The surface we looked at was mostly helical, with a stretch of strand and some loop along its edge, and it mixed exposed hydrophobic side chains with several acidic ones. It belonged to the protein mmf1 from Dothideomycetes, though our sequence may be just one domain, and the binder covering it was an antibody Fv. Every structure and every change in binding here came from computation, with nothing measured at the bench.

The target sequence was: MIEGTVQDRTKQILQNLASVLEAAGSDMSRVIKVNIFLTDMGDFGAMNEVYDTFFTAPKPARTCVAVKSLPLGTDVEIECIASTDSPKL

The starting antibody, numbered sequentially along each chain, was: VH: EVQLQQSGPELVKPGASVKISCKASGYTFDIVFAHWVKQSHGKSLEWVGYTFIQNGKTGYNQKFKSKATLTLDNSSRTAYMELRSLTSEDSAVYYCVRQDYDDYNNNYIYWGQGTTLTVSS VL: DIKMTQSPSSMYASLGERVTITCKASQGLYKALSWFQQKPGKSPKTLIYRISNLMDGVPSRFSGSGSGQDYSLTISSLEYEDMGIYYCLQSLGKALTFGAGTKLELK

In silico complex, binder last:
């Protein structure tokens, strides 16, 4: 877990996702769905402003939900689905 | 267009409680907050707290935690603010403020018509 | 909480004059900055969201600009109906916070 603000954690998660996508032959522009989990919906504004810096129009479909808790006590978790050039099996 | 209808003005005695309502008409977004804002005489605006409309979870300004209780009626999607142990310092106009996020990260802010509360001995 | 410092607190302007009102935030806001107008005895009306986007029905003489911590609202040519109090509002933090307001009066 990254210490600091929800903005810092959001940024780190999205940077990590970008790296994973690159390693898999994809990138952030190929993301088609994003799921966001927050423990406090009061953090939505701060999370959303950082999120906006990582995606340009047209933006991927997005779901954001409030949850009671997340692993390791974090306040934000983000996952995505993206296309690749690799064959599906 | 989003329209917010608040309950009417209240004239109450010190020590009483009051419950103010805010009902939205129009469409539903997935990410909607009903905020409450106090405007005291002059220009002072203070945030009281929010209710997240999807599930009724709340957040409060620490200053108002012992004064206000925010609730949601799930069936009607009506947000409520109860103010208790009223004093003359609670006399103000209270606004319901709806914050909607759309799929393009736009952040729309809509104001209710306000509810005037007068606490008079 | 994020503090919003708005200036001026009041001003007089003539019809047709260009008017600029500023807000400074205690930290960067990304794009989470709105402007609203309140006429005497009326409820507030949002004019601009996300720094520079006009709400539907707001005249094109209103514009917003800024980044980081510094933001401006401009009325390109003042009209009689523009009198009132103008506020900035930040929606980045958990709490909404507001500028102290700028009262705009006609000379």
């Amino acid at each position: 877990m990254i210490e600091g603000t929800v903005q810092d954690r959001t940024k780190q998660i999205l940077q990590n996702l970008a790296s994973v996508l690159e390693a898999a032959g994809s990138d952030m522009s190929r993301v088609i769905k994003v799921n966001i989990f927050l423990t406090d919906m009061g953090d939505f504004g701060a999370m959303n402003e950082v999120y906006d810096t990582f995606f340009t129009a047209p933006k991927p479909a997005r779901t954001c939900v409030a949850v009671k808790s997340l692993p390791l006590g974090t306040d934000v978790e983000i996952e995505c689905i993206a296309s690749t050039d690799s064959p599906k099996l | 267009e989003v329209q917010l209808q608040q309950s009417g003005p209240e004239l109450v005695k010190p020590g009483a409680s009051v419950k103010i309502s805010c009902k939205a008409s129009g469409y539903t977004f997935d990410i909607v907050f009903a905020h409450w804002v106090k405007q005291s005489h002059g220009k002072s605006l203070e945030w009281v707290g929010y209710t997240f409309i999807q599930n009724g979870k709340t957040g409060y300004n620490q200053k108002f935690k012992s004064k206000a209780t925010l609730t949601l009626d799930n069936s009607s999607r009506t947000a409520y603010m109860e103010l208790r142990s009223l004093t003359s310092e609670d006399s103000a106009v209270y606004y319901c403020v709806r914050q909607d996020y759309d799929d393009y990260n736009n952040n729309y802010i809509y104001w209710g018509q306000g509810t005037t509360l007068t606490v008079s001995s | 909480d994020i503090k919003m410092t708005q200036s001026p607190s009041s001003m007089y302007a003539s019809l047709g004059e260009r008017v600029t009102i500023t807000c400074k935030a205690s930290q960067g806001l990304y794009k989470a900055l709105s402007w609203f107008q309140q006429k005497p005895g009326k409820s507030p009306k949002t004019l601009i969201y996300r720094i520079s986007n006009l709400m539907d029905g707001v005249p094109s003489r209103f514009s917003g600009s800024g980044s980081g911590q510094d933001y401006s609202l401009t009325i390109s040519s003042l009209e009689y109906e523009d009198m009132g109090i103008y506020y900035c509002l930040q929606s980045l933090g958990k709490a909404l916070t507001f500028g102290a307001g700028t009262k705009l009066e006609l000379k």

At the outset, heavy-chain I31, F33, F52 and Y101 gathered around the target's M41 and F44. The light chain faced the acidic residues, with R50 forming salt bridges to the target's E49 and D52, and K94 to D40 and D43. A script chose the mutations, making each on the best design so far, which I'll call the current lead.

## Step 1: Light-chain R50W

We began with light-chain R50W, and predicted binding stayed about the same. In CDR-L2, the arginine had paired with the target's E49 and D52. Tryptophan gave up those salt bridges but lay against E49 and hydrogen-bonded to it.

The antibody also settled differently. Heavy-chain F33 left the target's M41 and F44 for G42, and heavy-chain K57 found a salt bridge to D40, so gains may have offset losses. The starting design remained the current lead.

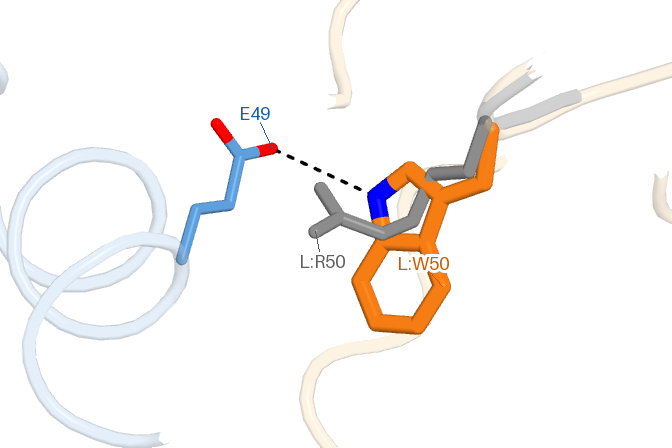
Light-chain R50W near the target's E49, with the old binder laid onto the new pose, the old side chain in gray, the new in orange and target residues in blue. Only one of the repeated predictions is pictured each time, with dashes for its possible hydrogen bonds; only those that persist from model to model count as bonds in the text.

## Step 2: Light-chain L92I

With light-chain L92I, the antibody was predicted to bind more weakly. This CDR-L3 leucine had rested against the target's A46 and E49, with a backbone-to-backbone hydrogen bond to A46.

The variant could not be placed reliably, so we had no new contacts to read. Isoleucine is just as hydrophobic, but it branches right beside the backbone, which may fit poorly where the two main chains come so close. Leucine stayed.

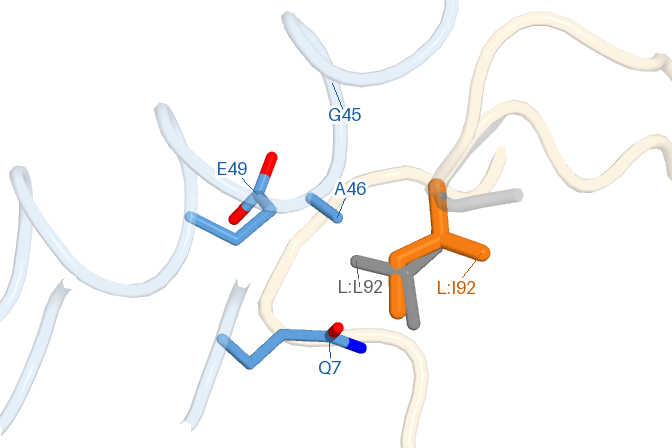
Light-chain L92I, laid onto the earlier design's pose, with the target's Q7, G45, A46 and E49.

## Step 3: Heavy-chain F33V

Predicted binding was weaker after heavy-chain F33V. The phenylalanine, in CDR-H1, had touched both M41 and F44 on the target, and the valine variant gave no trustworthy arrangement of the complex. My inference is that valine was too short to cover that hydrophobic patch as a broad ring could. The mutation was dropped.

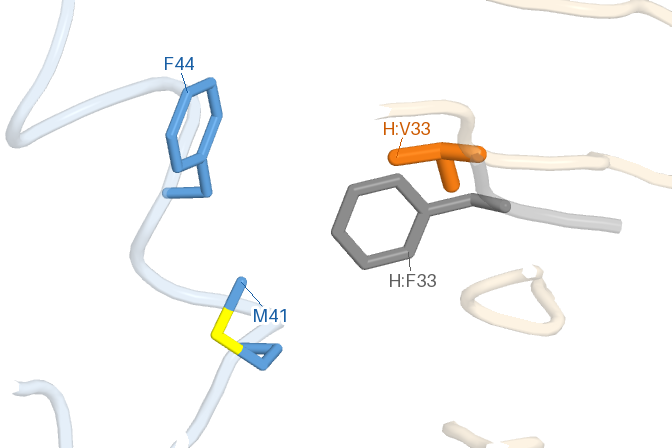
Heavy-chain F33V with the target's M41 and F44.

## Step 4: Light-chain Y30T

Light-chain Y30T made no real difference to predicted binding. In CDR-L1, the tyrosine had lain across the target's E49 and V50. The smaller threonine lost V50, but it still touched E49 and added a hydrogen bond there.

Elsewhere, heavy-chain Y104 reached the target's P58, while heavy-chain N105 slipped away from N48. An aromatic ring seemed optional at light-chain position 30, and the current lead was unchanged.

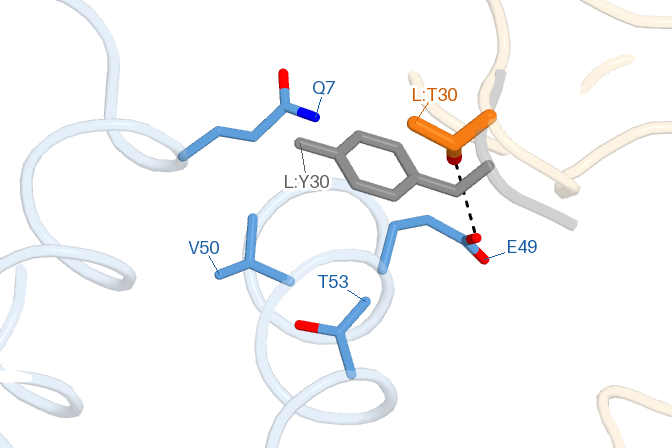
Light-chain Y30T with the target's Q7, E49, V50 and T53.

## Step 5: Light-chain Y30F

At the same position, light-chain Y30F was predicted to bind about as tightly as the current lead. Phenylalanine, which is tyrosine without the hydroxyl, kept the contacts with the target's E49 and V50 and also touched T53. Apparently neither the hydroxyl nor the extra contact counted for much, and we kept tyrosine.

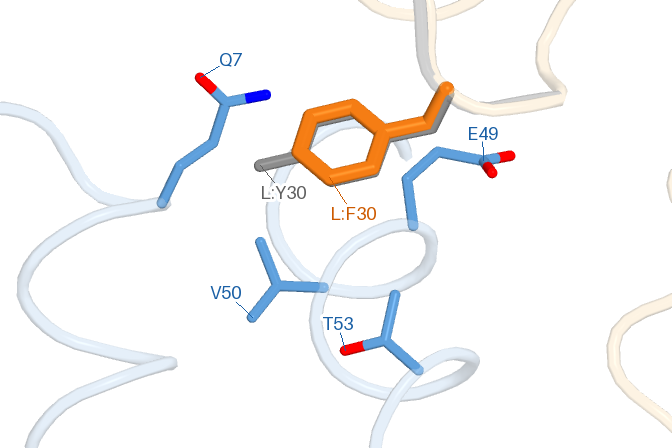
Light-chain Y30F with the target's Q7, E49, V50 and T53.

## Step 6: Heavy-chain Y101F

Next came heavy-chain Y101F, which left predicted binding essentially level. The CDR-H3 tyrosine had sat against the target's F44 and N48, whereas phenylalanine sat against F44 and G45.

Nearby, heavy-chain Y50 lost its hydrogen bonds to the target's D40 and the backbone of G42, and heavy-chain F33 gained a contact with G42. Both rings at position 101 met F44, which may be why the exchange was tolerated. It was not carried forward.

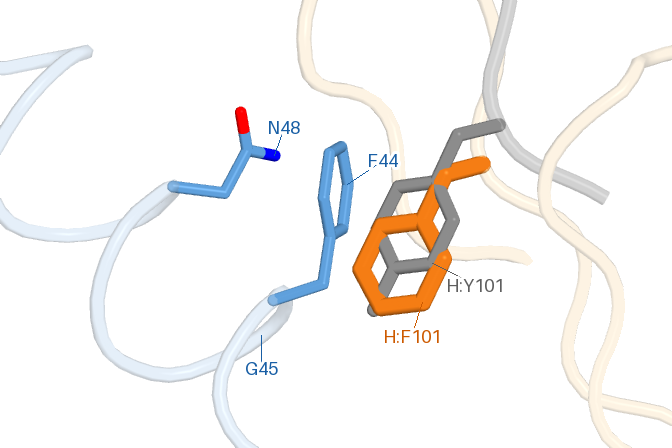
Heavy-chain Y101F with the target's F44, G45 and N48.

## Step 7: Light-chain R50H

Predicted binding hardly moved with light-chain R50H. Histidine replaced the salt bridges to the target's E49 and D52 with a hydrogen bond to E49. As with tryptophan, the antibody repositioned itself, and heavy-chain F33 traded M41 and F44 for G42.

Taken together, these variants suggested that the salt bridges helped set the orientation, but that a hydrogen bond to E49 could support a comparable one. Arginine remained.

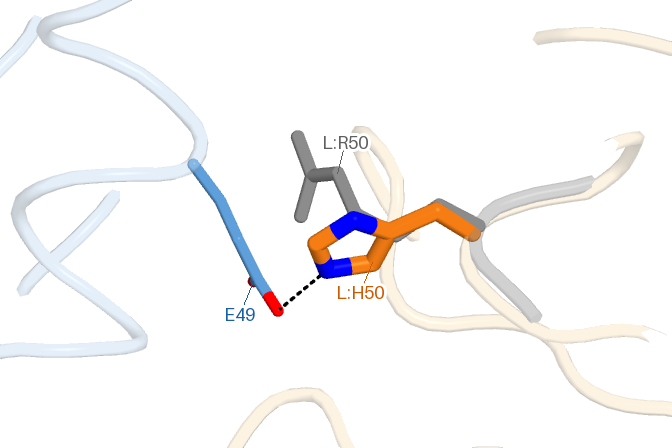
Light-chain R50H near the target's E49, with the old binder laid onto the new pose.

## Step 8: Heavy-chain I31S

The variant carrying heavy-chain I31S was predicted to bind more weakly. Isoleucine, in CDR-H1, had leaned on the target's F44, and with serine the modelled placement became uncertain. A small polar side chain offers little to an exposed phenyl ring, so lost hydrophobic contact was the likely cause. The starting design was still the current lead.

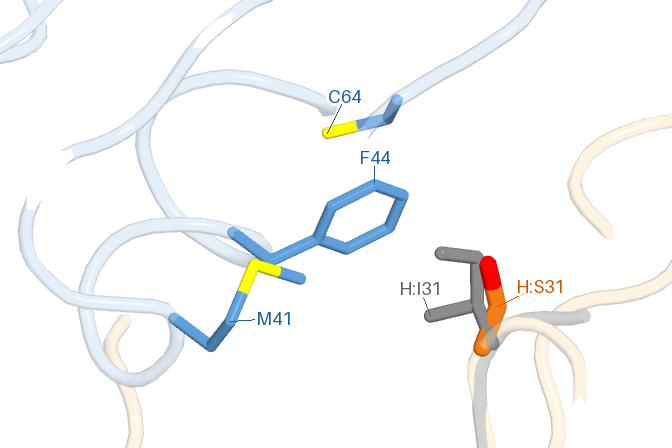
Heavy-chain I31S, laid onto the earlier design's pose, with the target's M41, F44 and C64.

## Step 9: Heavy-chain K57V

After heavy-chain K57V, predicted binding was stronger. This CDR-H2 lysine had made no lasting contact with the target, but valine nestled against A66, on a strand. A compact hydrophobic group plausibly suited that alanine better than a long, flexible, charged one.

Other contacts changed as well. Heavy-chain Y104 met the target's A57 and P58, while heavy-chain Y50 lost its hydrogen bond to D40 and heavy-chain N105 lost its bond to R62. The gain may therefore have involved more than A66. This design became the current lead.

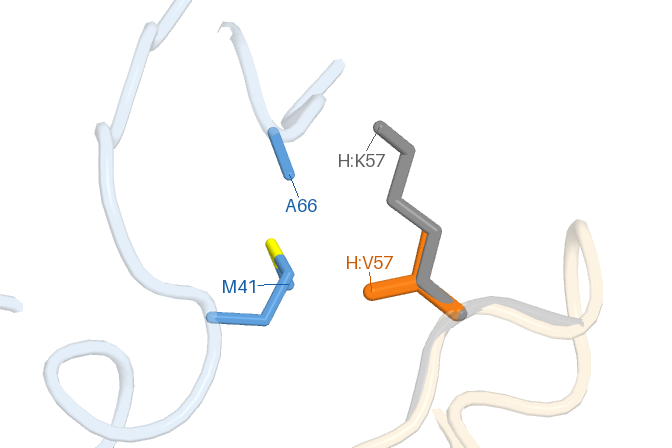
Heavy-chain K57V with the target's M41 and A66, with the old binder laid onto the new pose.

## Step 10: Heavy-chain V57I

Heavy-chain V57I brought no appreciable change in predicted binding. Although isoleucine is larger than valine, it only grazed the target's A66. The position seemed content with either branched hydrophobic residue, with no reward for extra bulk, so valine stayed.

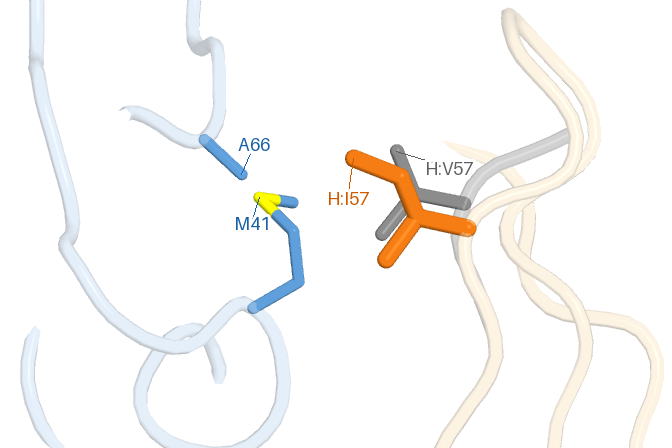
Heavy-chain V57I with the target's M41 and A66.

## Step 11: Light-chain L92F

With light-chain L92F, the antibody was predicted to bind more tightly. Phenylalanine preserved leucine's contacts with the target's A46 and E49, including the backbone hydrogen bond to A46, and extended to Q7. Like leucine, and unlike isoleucine, it is unbranched beside the backbone, so it probably added surface without crowding that bond.

Meanwhile, light-chain Y30 let go of the target's Q7, heavy-chain Y104 left A57 and P58, and heavy-chain Q54 gained a hydrogen bond to the backbone of C64. The current lead now carried heavy-chain K57V + light-chain L92F.

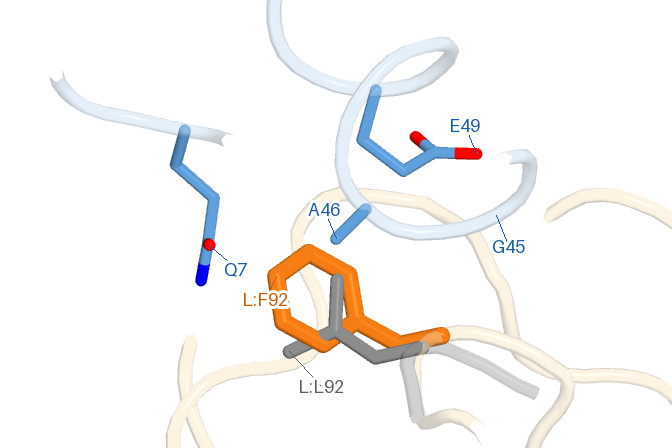
Light-chain L92F with the target's Q7, G45, A46 and E49.

## Step 12: Light-chain Y30F

Light-chain Y30F came up again on this new background, and predicted binding was about the same. By now tyrosine itself touched the target's E49, V50 and T53, and phenylalanine simply matched it. The hydroxyl again looked dispensable, but removing it offered nothing, and tyrosine was retained.

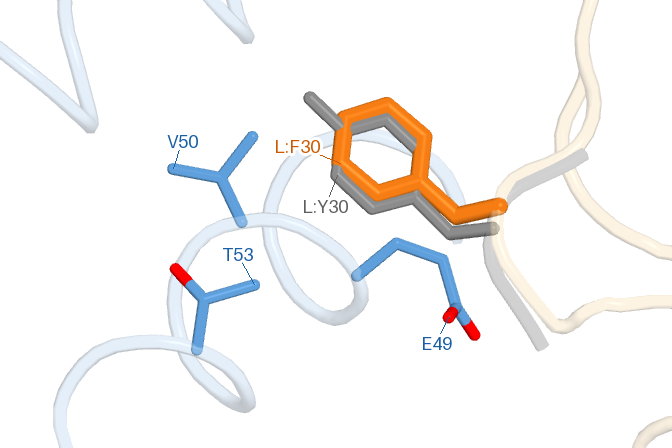
Light-chain Y30F with the target's E49, V50 and T53.

## Step 13: Heavy-chain N105D

The heavy-chain N105D variant was predicted to bind much like the current lead. In that lead, the CDR-H3 asparagine hydrogen-bonded to the target's N48, D52 and R62. Aspartate instead formed a salt bridge with K59, while bringing its negative charge close to that of D52.

Heavy-chain D103 also gained a backbone hydrogen bond with the target's K59, and heavy-chain Q54 lost its bond to C64. The new attractions may have been cancelled by repulsion and lost hydrogen bonds. We stayed with asparagine.

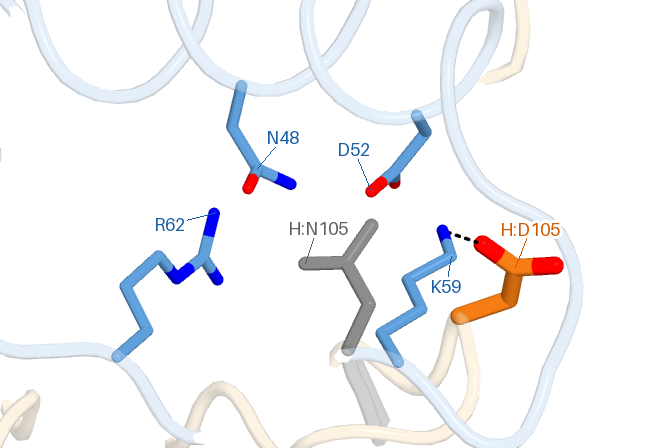
Heavy-chain N105D with the target's N48, D52, K59 and R62.

## Step 14: Light-chain F92N

Light-chain F92N made predicted binding far weaker. Phenylalanine had spanned the target's Q7, A46 and E49, and with asparagine there was no dependable model of the complex.

Asparagine could in principle make the same backbone hydrogen bond to A46, so the loss pointed to the side chain. A small polar amide probably could not replace the nonpolar surface of leucine or phenylalanine. The current lead kept its phenylalanine.

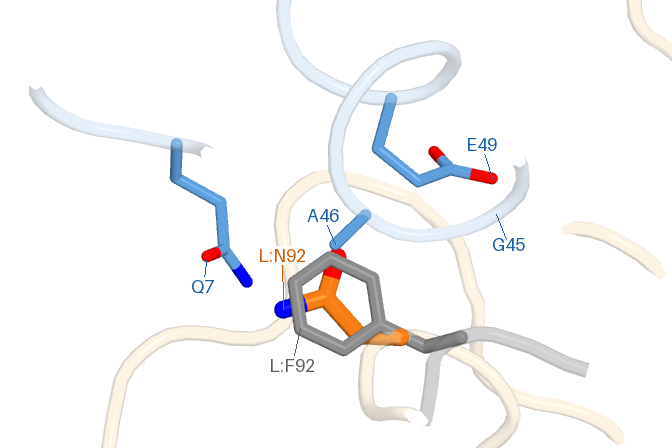
Light-chain F92N with the target's Q7, G45, A46 and E49.

## Step 15: Heavy-chain Y104D

For heavy-chain Y104D, predicted binding was stronger. The CDR-H3 tyrosine had only brushed the target's K59, whereas aspartate hydrogen-bonded to that residue's backbone. Heavy-chain D102 also gained a hydrogen bond from its own backbone to the target's R62, although heavy-chain Y101 lost touch with N48.

A short polar side chain may have let the loop lie better along this edge. The target's K59 and R62 could also welcome a negative charge, though the new aspartate showed no salt bridge. The mutation joined the current lead.

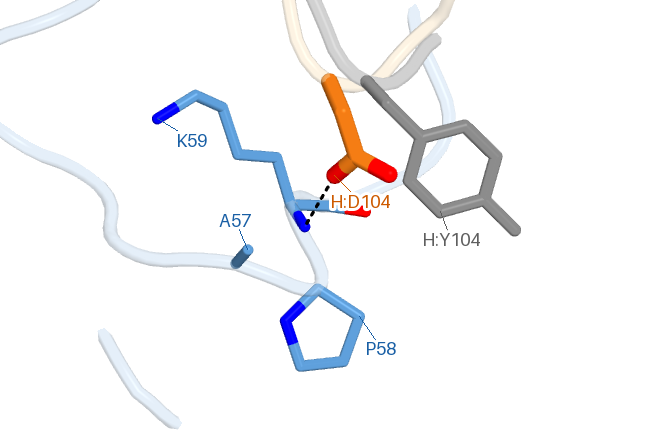
Heavy-chain Y104D with the target's A57, P58 and K59.

## Step 16: Heavy-chain I31L

Heavy-chain I31L left predicted binding practically unchanged. Isoleucine by then touched the target's F44, R62 and C64, and leucine reached the same residues. Set beside the serine result, this suggested that hydrophobic bulk mattered here more than the exact branching. Isoleucine was kept.

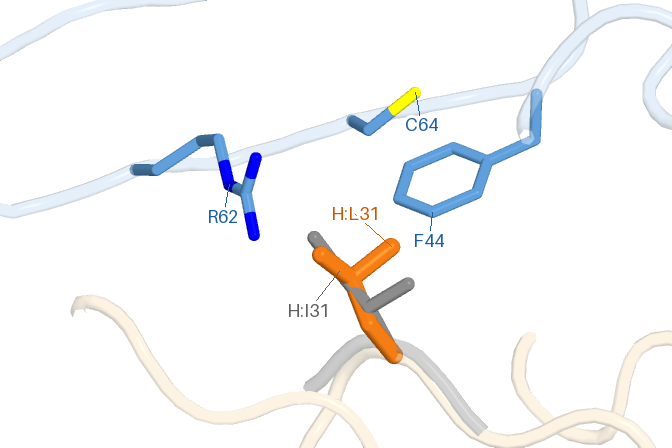
Heavy-chain I31L with the target's F44, R62 and C64.

## What the target asked of a binder

The best design overall combined heavy-chain K57V + heavy-chain Y104D + light-chain L92F. It was predicted to bind far more tightly than the starting antibody, and its interface was modelled with confidence.

Its sequence was: VH: EVQLQQSGPELVKPGASVKISCKASGYTFDIVFAHWVKQSHGKSLEWVGYTFIQNGVTGYNQKFKSKATLTLDNSSRTAYMELRSLTSEDSAVYYCVRQDYDDDNNNYIYWGQGTTLTVSS VL: DIKMTQSPSSMYASLGERVTITCKASQGLYKALSWFQQKPGKSPKTLIYRISNLMDGVPSRFSGSGSGQDYSLTISSLEYEDMGIYYCLQSFGKALTFGAGTKLELK

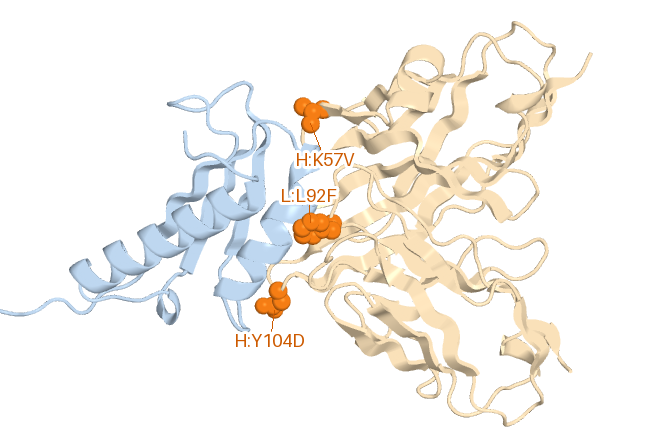
The whole final complex, with the target in pale blue, the binder in pale orange and the side chains that differ from the start as orange spheres.

So what did the predictions favor? First, they favored hydrophobic cover around the target's M41, F44 and A66. That meant isoleucine or leucine at heavy-chain 31, phenylalanine at 33, valine or isoleucine at 57, and an aromatic ring at 101, where both residues tried had one. At light-chain 92 they favored phenylalanine, lying over the target's Q7, A46 and E49 with its backbone bonded to A46.

Around that core they favored polar partners. Aspartate at heavy-chain 104 met the backbone of the target's K59, and asparagine at 105 bonded to N48, D52 and R62, though aspartate there did about as well. Light-chain R50 and K94 paired with the target's acidic residues, but position 50 tolerated other hydrogen-bond donors and 94 was never tested. Light-chain 30 was similarly forgiving.

The changes to avoid were those that weakened predicted binding at the hydrophobic contacts: a small polar residue at heavy-chain 31 or light-chain 92, a short side chain at heavy-chain 33, and branching next to the backbone at light-chain 92.